User: The target is a P-II family nitrogen regulator from Nitrospirota, and the binder is a 68-residue minibinder.

Target sequence: MKIVEAILKSSKVDAVKSALVKVGVRGLTVVDVNGFGNKKAEREIYRGAEFTPEFVPMVNMRVIVGDDEAQRAIDTIVGTSQTGKAGDGIIFVGGISELVRISTGETGEKAL

Starting binder: GGPWRRFYFLPFVPEEDEELARMVRRAAIRHLERQGYEVDLVNYRIVFQLIAPNFYILWIILRARRRN

Predicted starting complex, target first:
């Protein structure tokens, strides 16, 4: 099992959520965050001396999927949110070693 | 003032750089103040989350409330 996390612009969230639901994603959480809107602002942070980053509203979306579904989730998020411009966001994927549904005690993929 | 809220700031950084984290925190505070917030200068969190080699999310978590 994998967790797929996307940090993307707040304006894309509703479309991405709808697209993920249509491909069968069931475990979705979102958190409002403040990110940097472009690569130039990130470089200014690293340089340190003159530091006026432009924070923009973004969302951290998290979905838990089976191993064989992770690429489809990635493709769905990219296809729905991509503009080709800086600030579209990033996706990162982690492994899930154990998943437990609290209500039933079911483990693994049965807990999805 | 209004109720206290949490605000999350997540720049990506190549390493656990404490000086950079302090600079990001100061910038995040100024950002909220310019938006009319009073920032809690005591209760905050700074977290480096390792995502991949030389790739971290630096979480700056602040509490703030609307000024009247």
């Amino acid at each position: 099992m994998k967790i797929v996390e996307a940090i993307l612009k707040s304006s894309k969230v509703d479309a991405v959520k709808s697209a993920l639901v249509k491909v069968g994603v069931r475990g979705l959480t979102v958190v409002d965050v403040n990110g940097f809107g472009n690569k130039k602002a990130e470089r200014e942070i690293y340089r340190g001396a003159e530091f006026t980053p432009e924070f923009v509203p973004m969302v951290n979306m998290r979905v838990i999927v089976g191993d064989d579904e992770a690429q489809r989730a990635i493709d769905t998020i990219v296809g729905t949110s991509q503009t080709g411009k800086a600030g579209d966001g990033i996706i990162f994927v982690g492994g899930i070693s154990e998943l437990v549904r609290i209500s039933t005690g079911e483990t693994g993929e049965k807990a999805l | 003032g209004g109720p206290w809220r949490r605000f999350y700031f997540l720049p990506f950084v190549p390493e656990e750089d404490e000086e950079l984290a302090r600079m990001v925190r100061r910038a995040a505070i100024r950002h909220l103040e310019r938006q009319g917030y009073e920032v809690d200068l005591v209760n905050y969190r700074i977290v480096f989350q390792l995502i991949a080699p030389n790739f971290y999310i630096l979480w700056i978590i602040l509490r703030a409330r609307r000024r009247n």

Where do they meet?

Expert: The binder's first strand pairs with the target's strand at Asn34. Its first helix lies against target Tyr46, Phe51, Pro53 and Phe55, and its later strands cover target Ile90 and Phe92. All structures and binding outcomes here are computed predictions, not assay measurements.

User: Can L20I with A28N be regarded as beneficial for engaging the target?

Expert: No, the pair is predicted to be highly detrimental. Binder Leu20 originally rests on target Tyr46, and Ala28 on target Phe55, but the variant cannot be placed reliably. Asparagine may suit that aromatic contact poorly, though either mutation could be responsible.

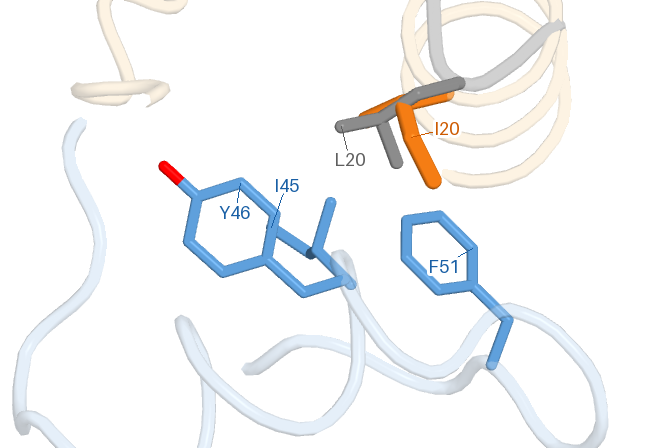
L20I overlaid on the starting pose, old side chain gray and new orange, with target Ile45, Tyr46 and Phe51 in blue. Dashes in these pictures mark polar contacts in a single prediction; the description keeps to bonds found in a majority of the models.

User: Does P11M reduce affinity?

Expert: No, predicted affinity rises greatly, making this the running best. Methionine keeps proline's contact with target Phe36 and reaches Phe51. Binder Leu10 gains a backbone hydrogen bond with target Phe36 and contact with Gly35, while binder Trp59 meets target Val33. Replacing proline plausibly lets the strands pair further while adding hydrophobic reach.

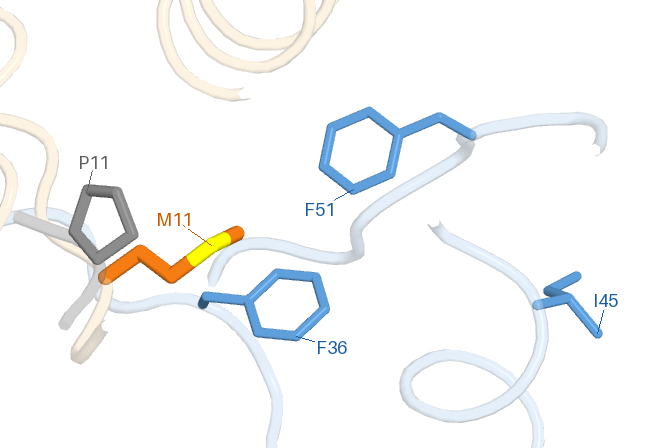
P11M beside target Phe36, Ile45 and Phe51.

User: Does Y8H disrupt association?

Expert: Yes, predicted association weakens, so Tyr8 stays. Histidine preserves the hydrogen bonding to target Asn34 and contact with Val33, but loses Val31. Its smaller, more polar ring may cover this hydrophobic surface less well.

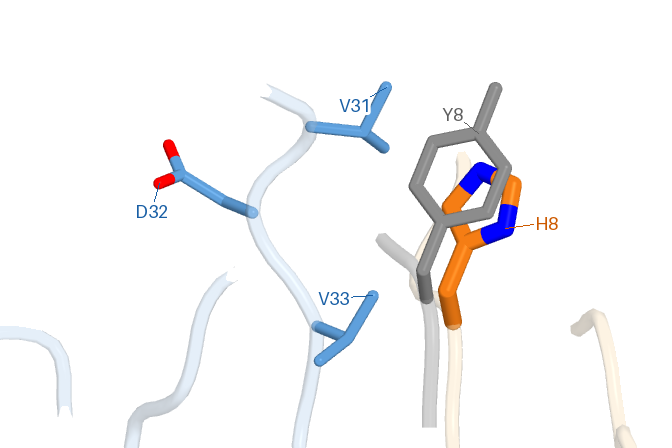
Y8H beside target Val31, Asp32 and Val33.

User: Summarise the binding consequence of M11E with E15R.

Expert: Reduced binding is predicted, and neither is kept. Glu11 still touches target Phe36 but loses Phe51, and Arg15 gives up the salt bridge to target Arg47. Binder Leu10's backbone bond to target Phe36 also disappears. A charge probably fits these aromatics poorly, but the mutations' effects are not separated.

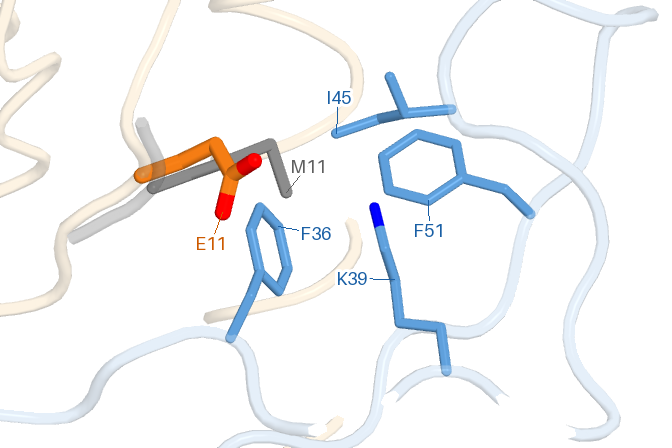
M11E beside target Phe36, Lys39, Ile45 and Phe51.

User: Is M23Q beneficial?

Expert: No, it is predicted to be inconsequential and is left out. Glutamine lies against target Phe51 as methionine does, suggesting this helix position tolerates a polar group of similar length.

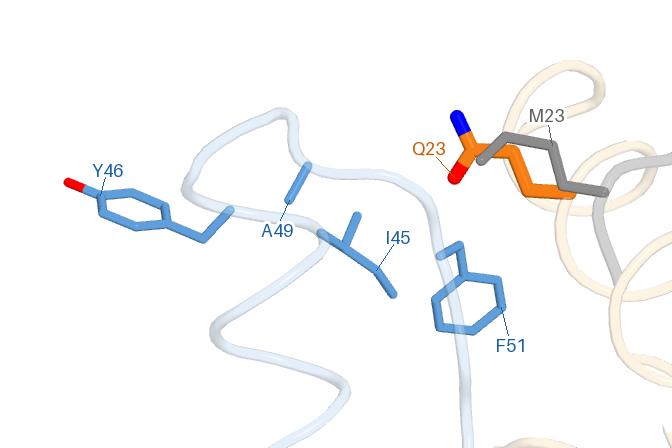
M23Q beside target Ile45, Tyr46, Ala49 and Phe51.

User: Does A28L lower affinity?

Expert: Yes, modelled affinity falls sharply, so Ala28 stays. Leucine still meets target Phe55, but the binder shifts. Its Leu20 and Met23 leave target Phe51 and its Phe12 leaves target Ile7, while the helix picks up target Ile45, Phe36 and Pro53. There seems to be room for only a small side chain.

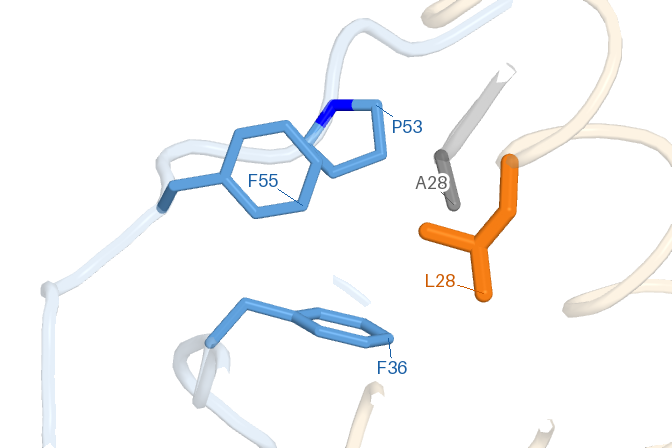
A28L beside target Phe36, Pro53 and Phe55.

User: Is association disrupted by F9Y?

Expert: No, it is predicted to be unaffected, and Phe9 remains. Either ring rests on target Asn34 and Phe55, so the hydroxyl appears to add little. Binder Leu20 gains target Ile45, while binder Tyr8 loses some hydrogen bonding to target Asn34.

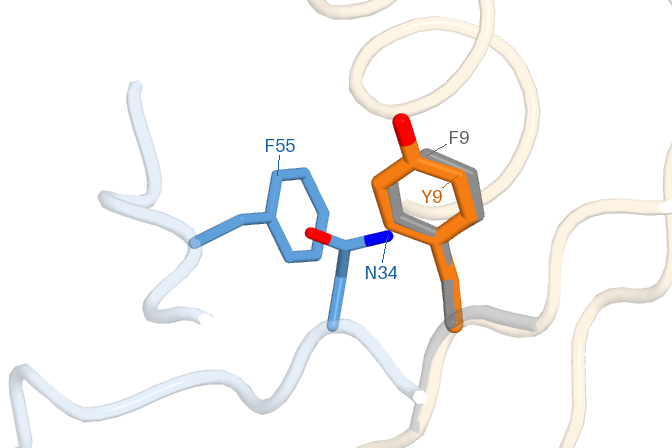
F9Y beside target Asn34 and Phe55.

User: What is the binding consequence of R66P?

Expert: Binding is expected to be unaltered, and the running best stands. Neither arginine nor proline makes lasting target contact from this spot near the binder's C-terminus, which likely explains the indifference.

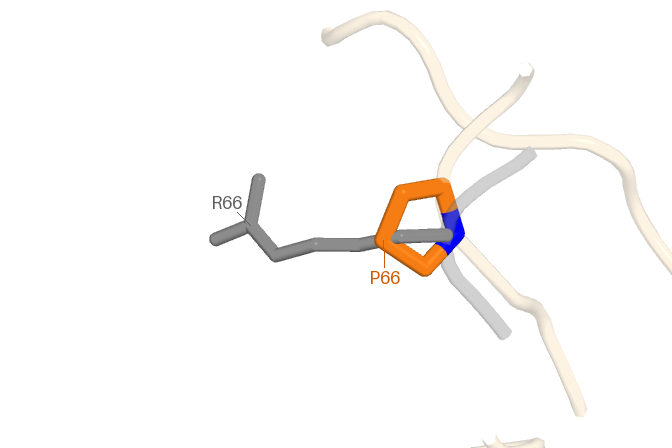
R66P, with no target residue near enough to draw.

User: Can Y8W be considered beneficial?

Expert: No, its predicted effect is negligible, so tyrosine stays. Like histidine, tryptophan keeps target Val33 and the Asn34 hydrogen bonding while losing Val31. Losing Val31 alone therefore cannot explain histidine's result; a large, fairly hydrophobic ring may be what matters.

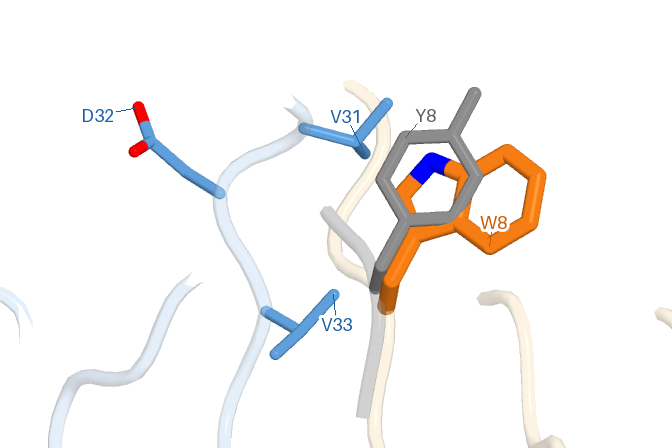
Y8W beside target Val31, Asp32 and Val33.

User: Do M23F and F55E together reduce affinity?

Expert: No, computed affinity holds steady, and neither is adopted. Binder position 23 trades target Phe51 for Ile45 and Pro53, and binder Leu20 also leaves Phe51. On the binder's fourth strand, Glu55 only grazes target Ile90, which phenylalanine covers. That contact may be dispensable, or the changes may offset each other.

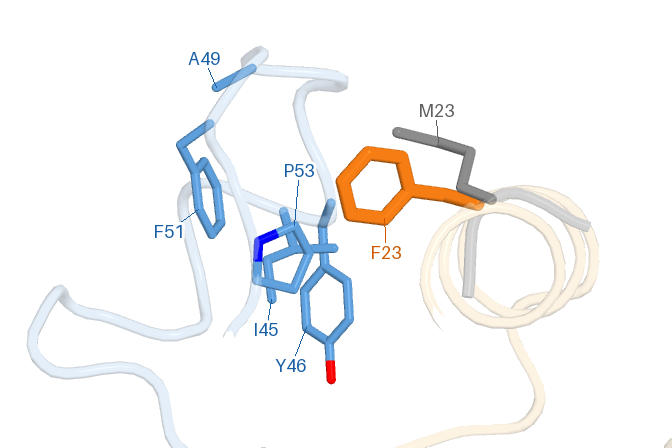
M23F beside target Ile45, Tyr46, Ala49, Phe51 and Pro53.

User: Does A27G disrupt association?

Expert: No, predicted association is about the same, and Ala27 is retained. Alanine sits against target Pro53 and Phe55, whereas glycine scarcely reaches them. The methyl group apparently contributes little.

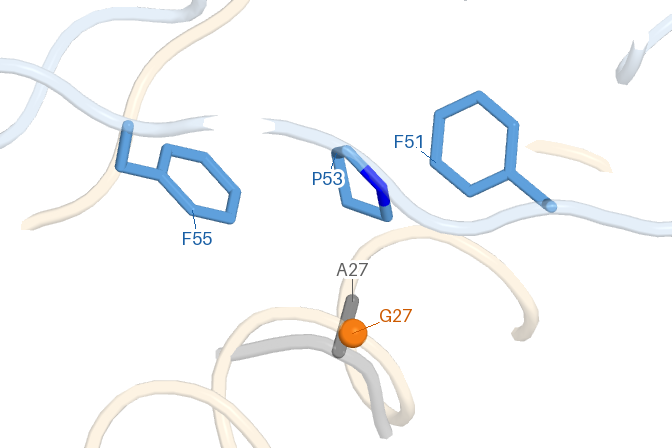
A27G beside target Phe51, Pro53 and Phe55.

User: Summarise what V24Y does to binding.

Expert: Predicted binding is reduced, so Val24 stays. Tyrosine keeps target Phe51 but exchanges Phe55 for Pro53. Binder Leu20 loses target Phe51, and a new salt bridge from binder Asp17 to target Arg43 does not appear to compensate. The ring may be too bulky for this helix face.

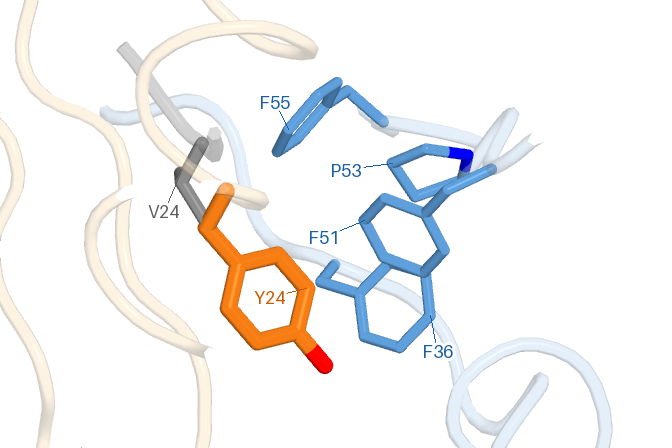
V24Y beside target Phe36, Phe51, Pro53 and Phe55.

User: Is E15K with F55L beneficial for engagement?

Expert: No, the pair is modelled as inconsequential and is not kept. Lys15, in a binder loop, loses the salt bridge to target Arg47, Leu55 just brushes target Ile90, and binder Leu20 leaves target Phe51. The salt bridge thus looks dispensable, pointing tentatively to M11E as the cause of the earlier decline with E15R.

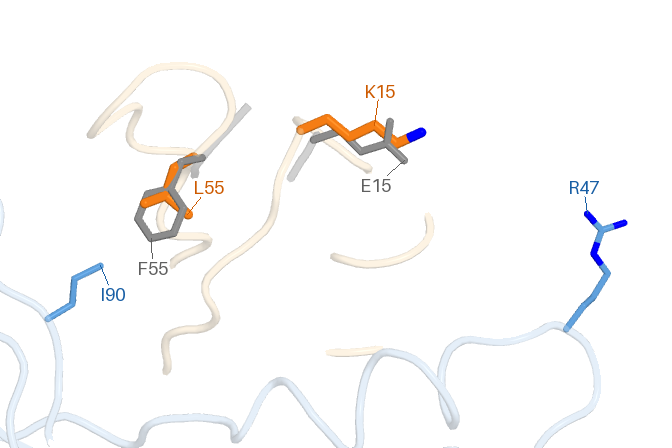
F55L and E15K with target Arg47 and Ile90.

User: Does L10V with L50R reduce affinity?

Expert: No, predicted affinity increases, and this variant becomes the running best. Val10 keeps target Val33 and the backbone bonds to Asn34 and Phe36, but loses leucine's contacts with Ile7 and Gly35. Binder position 50 makes no lasting target contact before or after, and binder Leu20 moves from target Phe51 to Ile45. The contacts do not explain the gain. Valine's preference for strands might help, but neither mutation is tested alone.

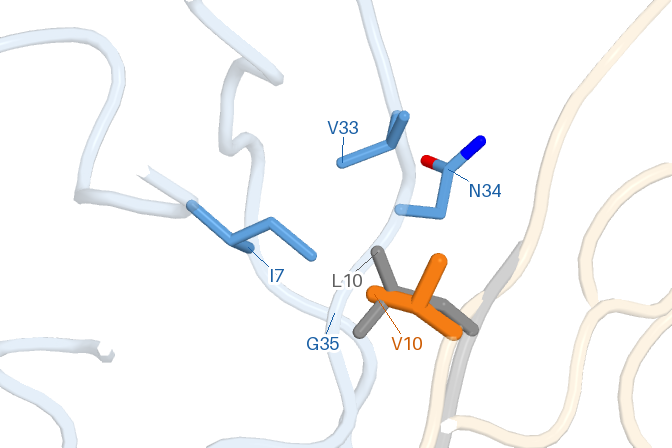
L10V beside target Ile7, Val33, Asn34 and Gly35.

User: Do V24F and Q49V disrupt association?

Expert: Yes, severely in the prediction, so both are dropped. Phe24 adds target Phe36 and Phe55 to valine's Phe51 contact, but binder Ala28 loses target Phe55. Val49 gives up glutamine's faint contact with target Phe92. As with V24Y, a ring may prop the helix out of place, though Q49V could contribute.

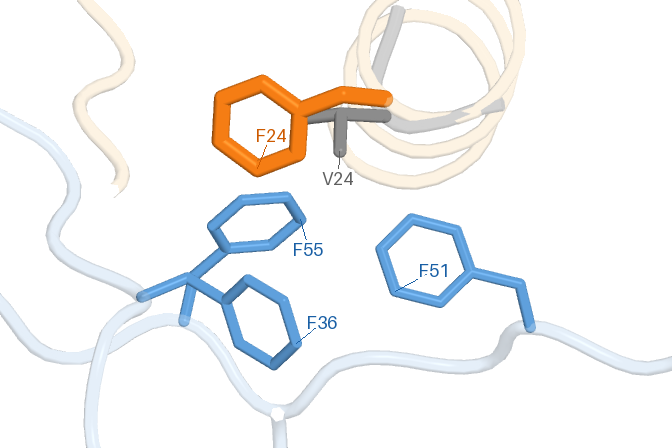
V24F beside target Phe36, Phe51 and Phe55.

User: What does F7Y mean for binding?

Expert: Essentially unaltered binding is predicted, and binder Phe7 stays. It only skims target Asn34, tyrosine makes no lasting contact, and binder Leu20 slips off target Ile45. This side chain seems peripheral.

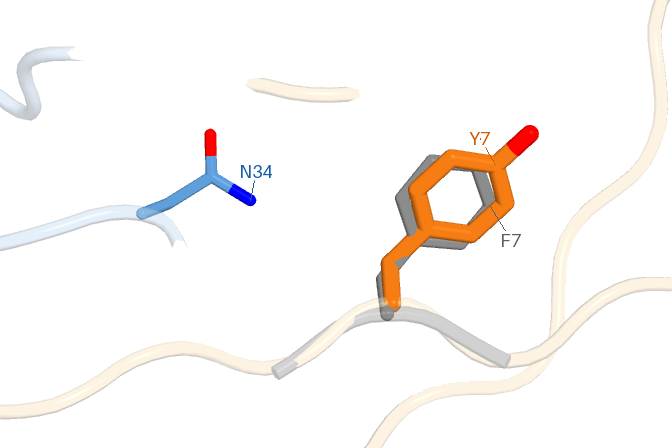
F7Y beside target Asn34.

User: Can M23R with W59F be regarded as beneficial?

Expert: No, the pair is predicted to be very detrimental and is discarded. Arg23 leaves target Phe51, touches Gly48 and hydrogen-bonds to the backbone of Ile45 and Tyr46. Phe59 loses tryptophan's contact with target Val33 and hardly reaches Asn60. Binder Arg30 gains a salt bridge to target Glu50 and binder Met11 meets target Glu42, but binder Val24 and Ala27 lose target Phe51, and Ala28 loses target Phe55. The lost hydrophobic packing probably outweighs the new polar contacts, though the blame cannot be divided.

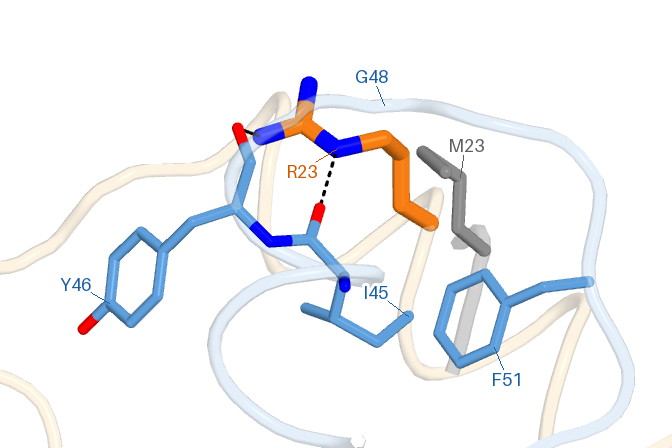
M23R beside target Ile45, Tyr46, Gly48 and Phe51.

User: Which design is best overall?

Expert: The one carrying P11M, L10V and L50R. It is predicted to bind far better than the start, with a confidently modelled interface.

Final binder: GGPWRRFYFVMFVPEEDEELARMVRRAAIRHLERQGYEVDLVNYRIVFQRIAPNFYILWIILRARRRN

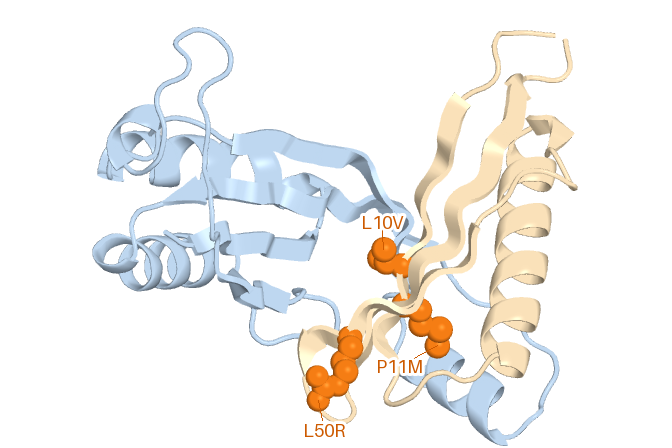
The whole final complex, target pale blue and binder pale orange, with side chains that differ from the start as orange spheres.

User: What does this target want from a binder?

Expert: The predictions favor a strand paired with target Asn34 and Phe36, carrying a large aromatic at binder position 8, phenylalanine or tyrosine at 9, valine at 10 (tested only alongside Arg50) and methionine at 11. On the helix, they favor compact Val24 against target Phe51 and small Ala28 against target Phe55, while position 23 accepts glutamine and 27 accepts glycine. Binder Phe12, Ile51 and Ile57 cover the hydrophobic patch of target Ile7, Ile90 and Phe92, though none is varied, and binder Trp59 rests on target Val33.

They disfavor histidine at binder position 8, proline at 11, and bulk at 24 or 28. Glutamate at 11, and Arg23 combined with Phe59, also look unfavorable, on evidence from paired mutations only.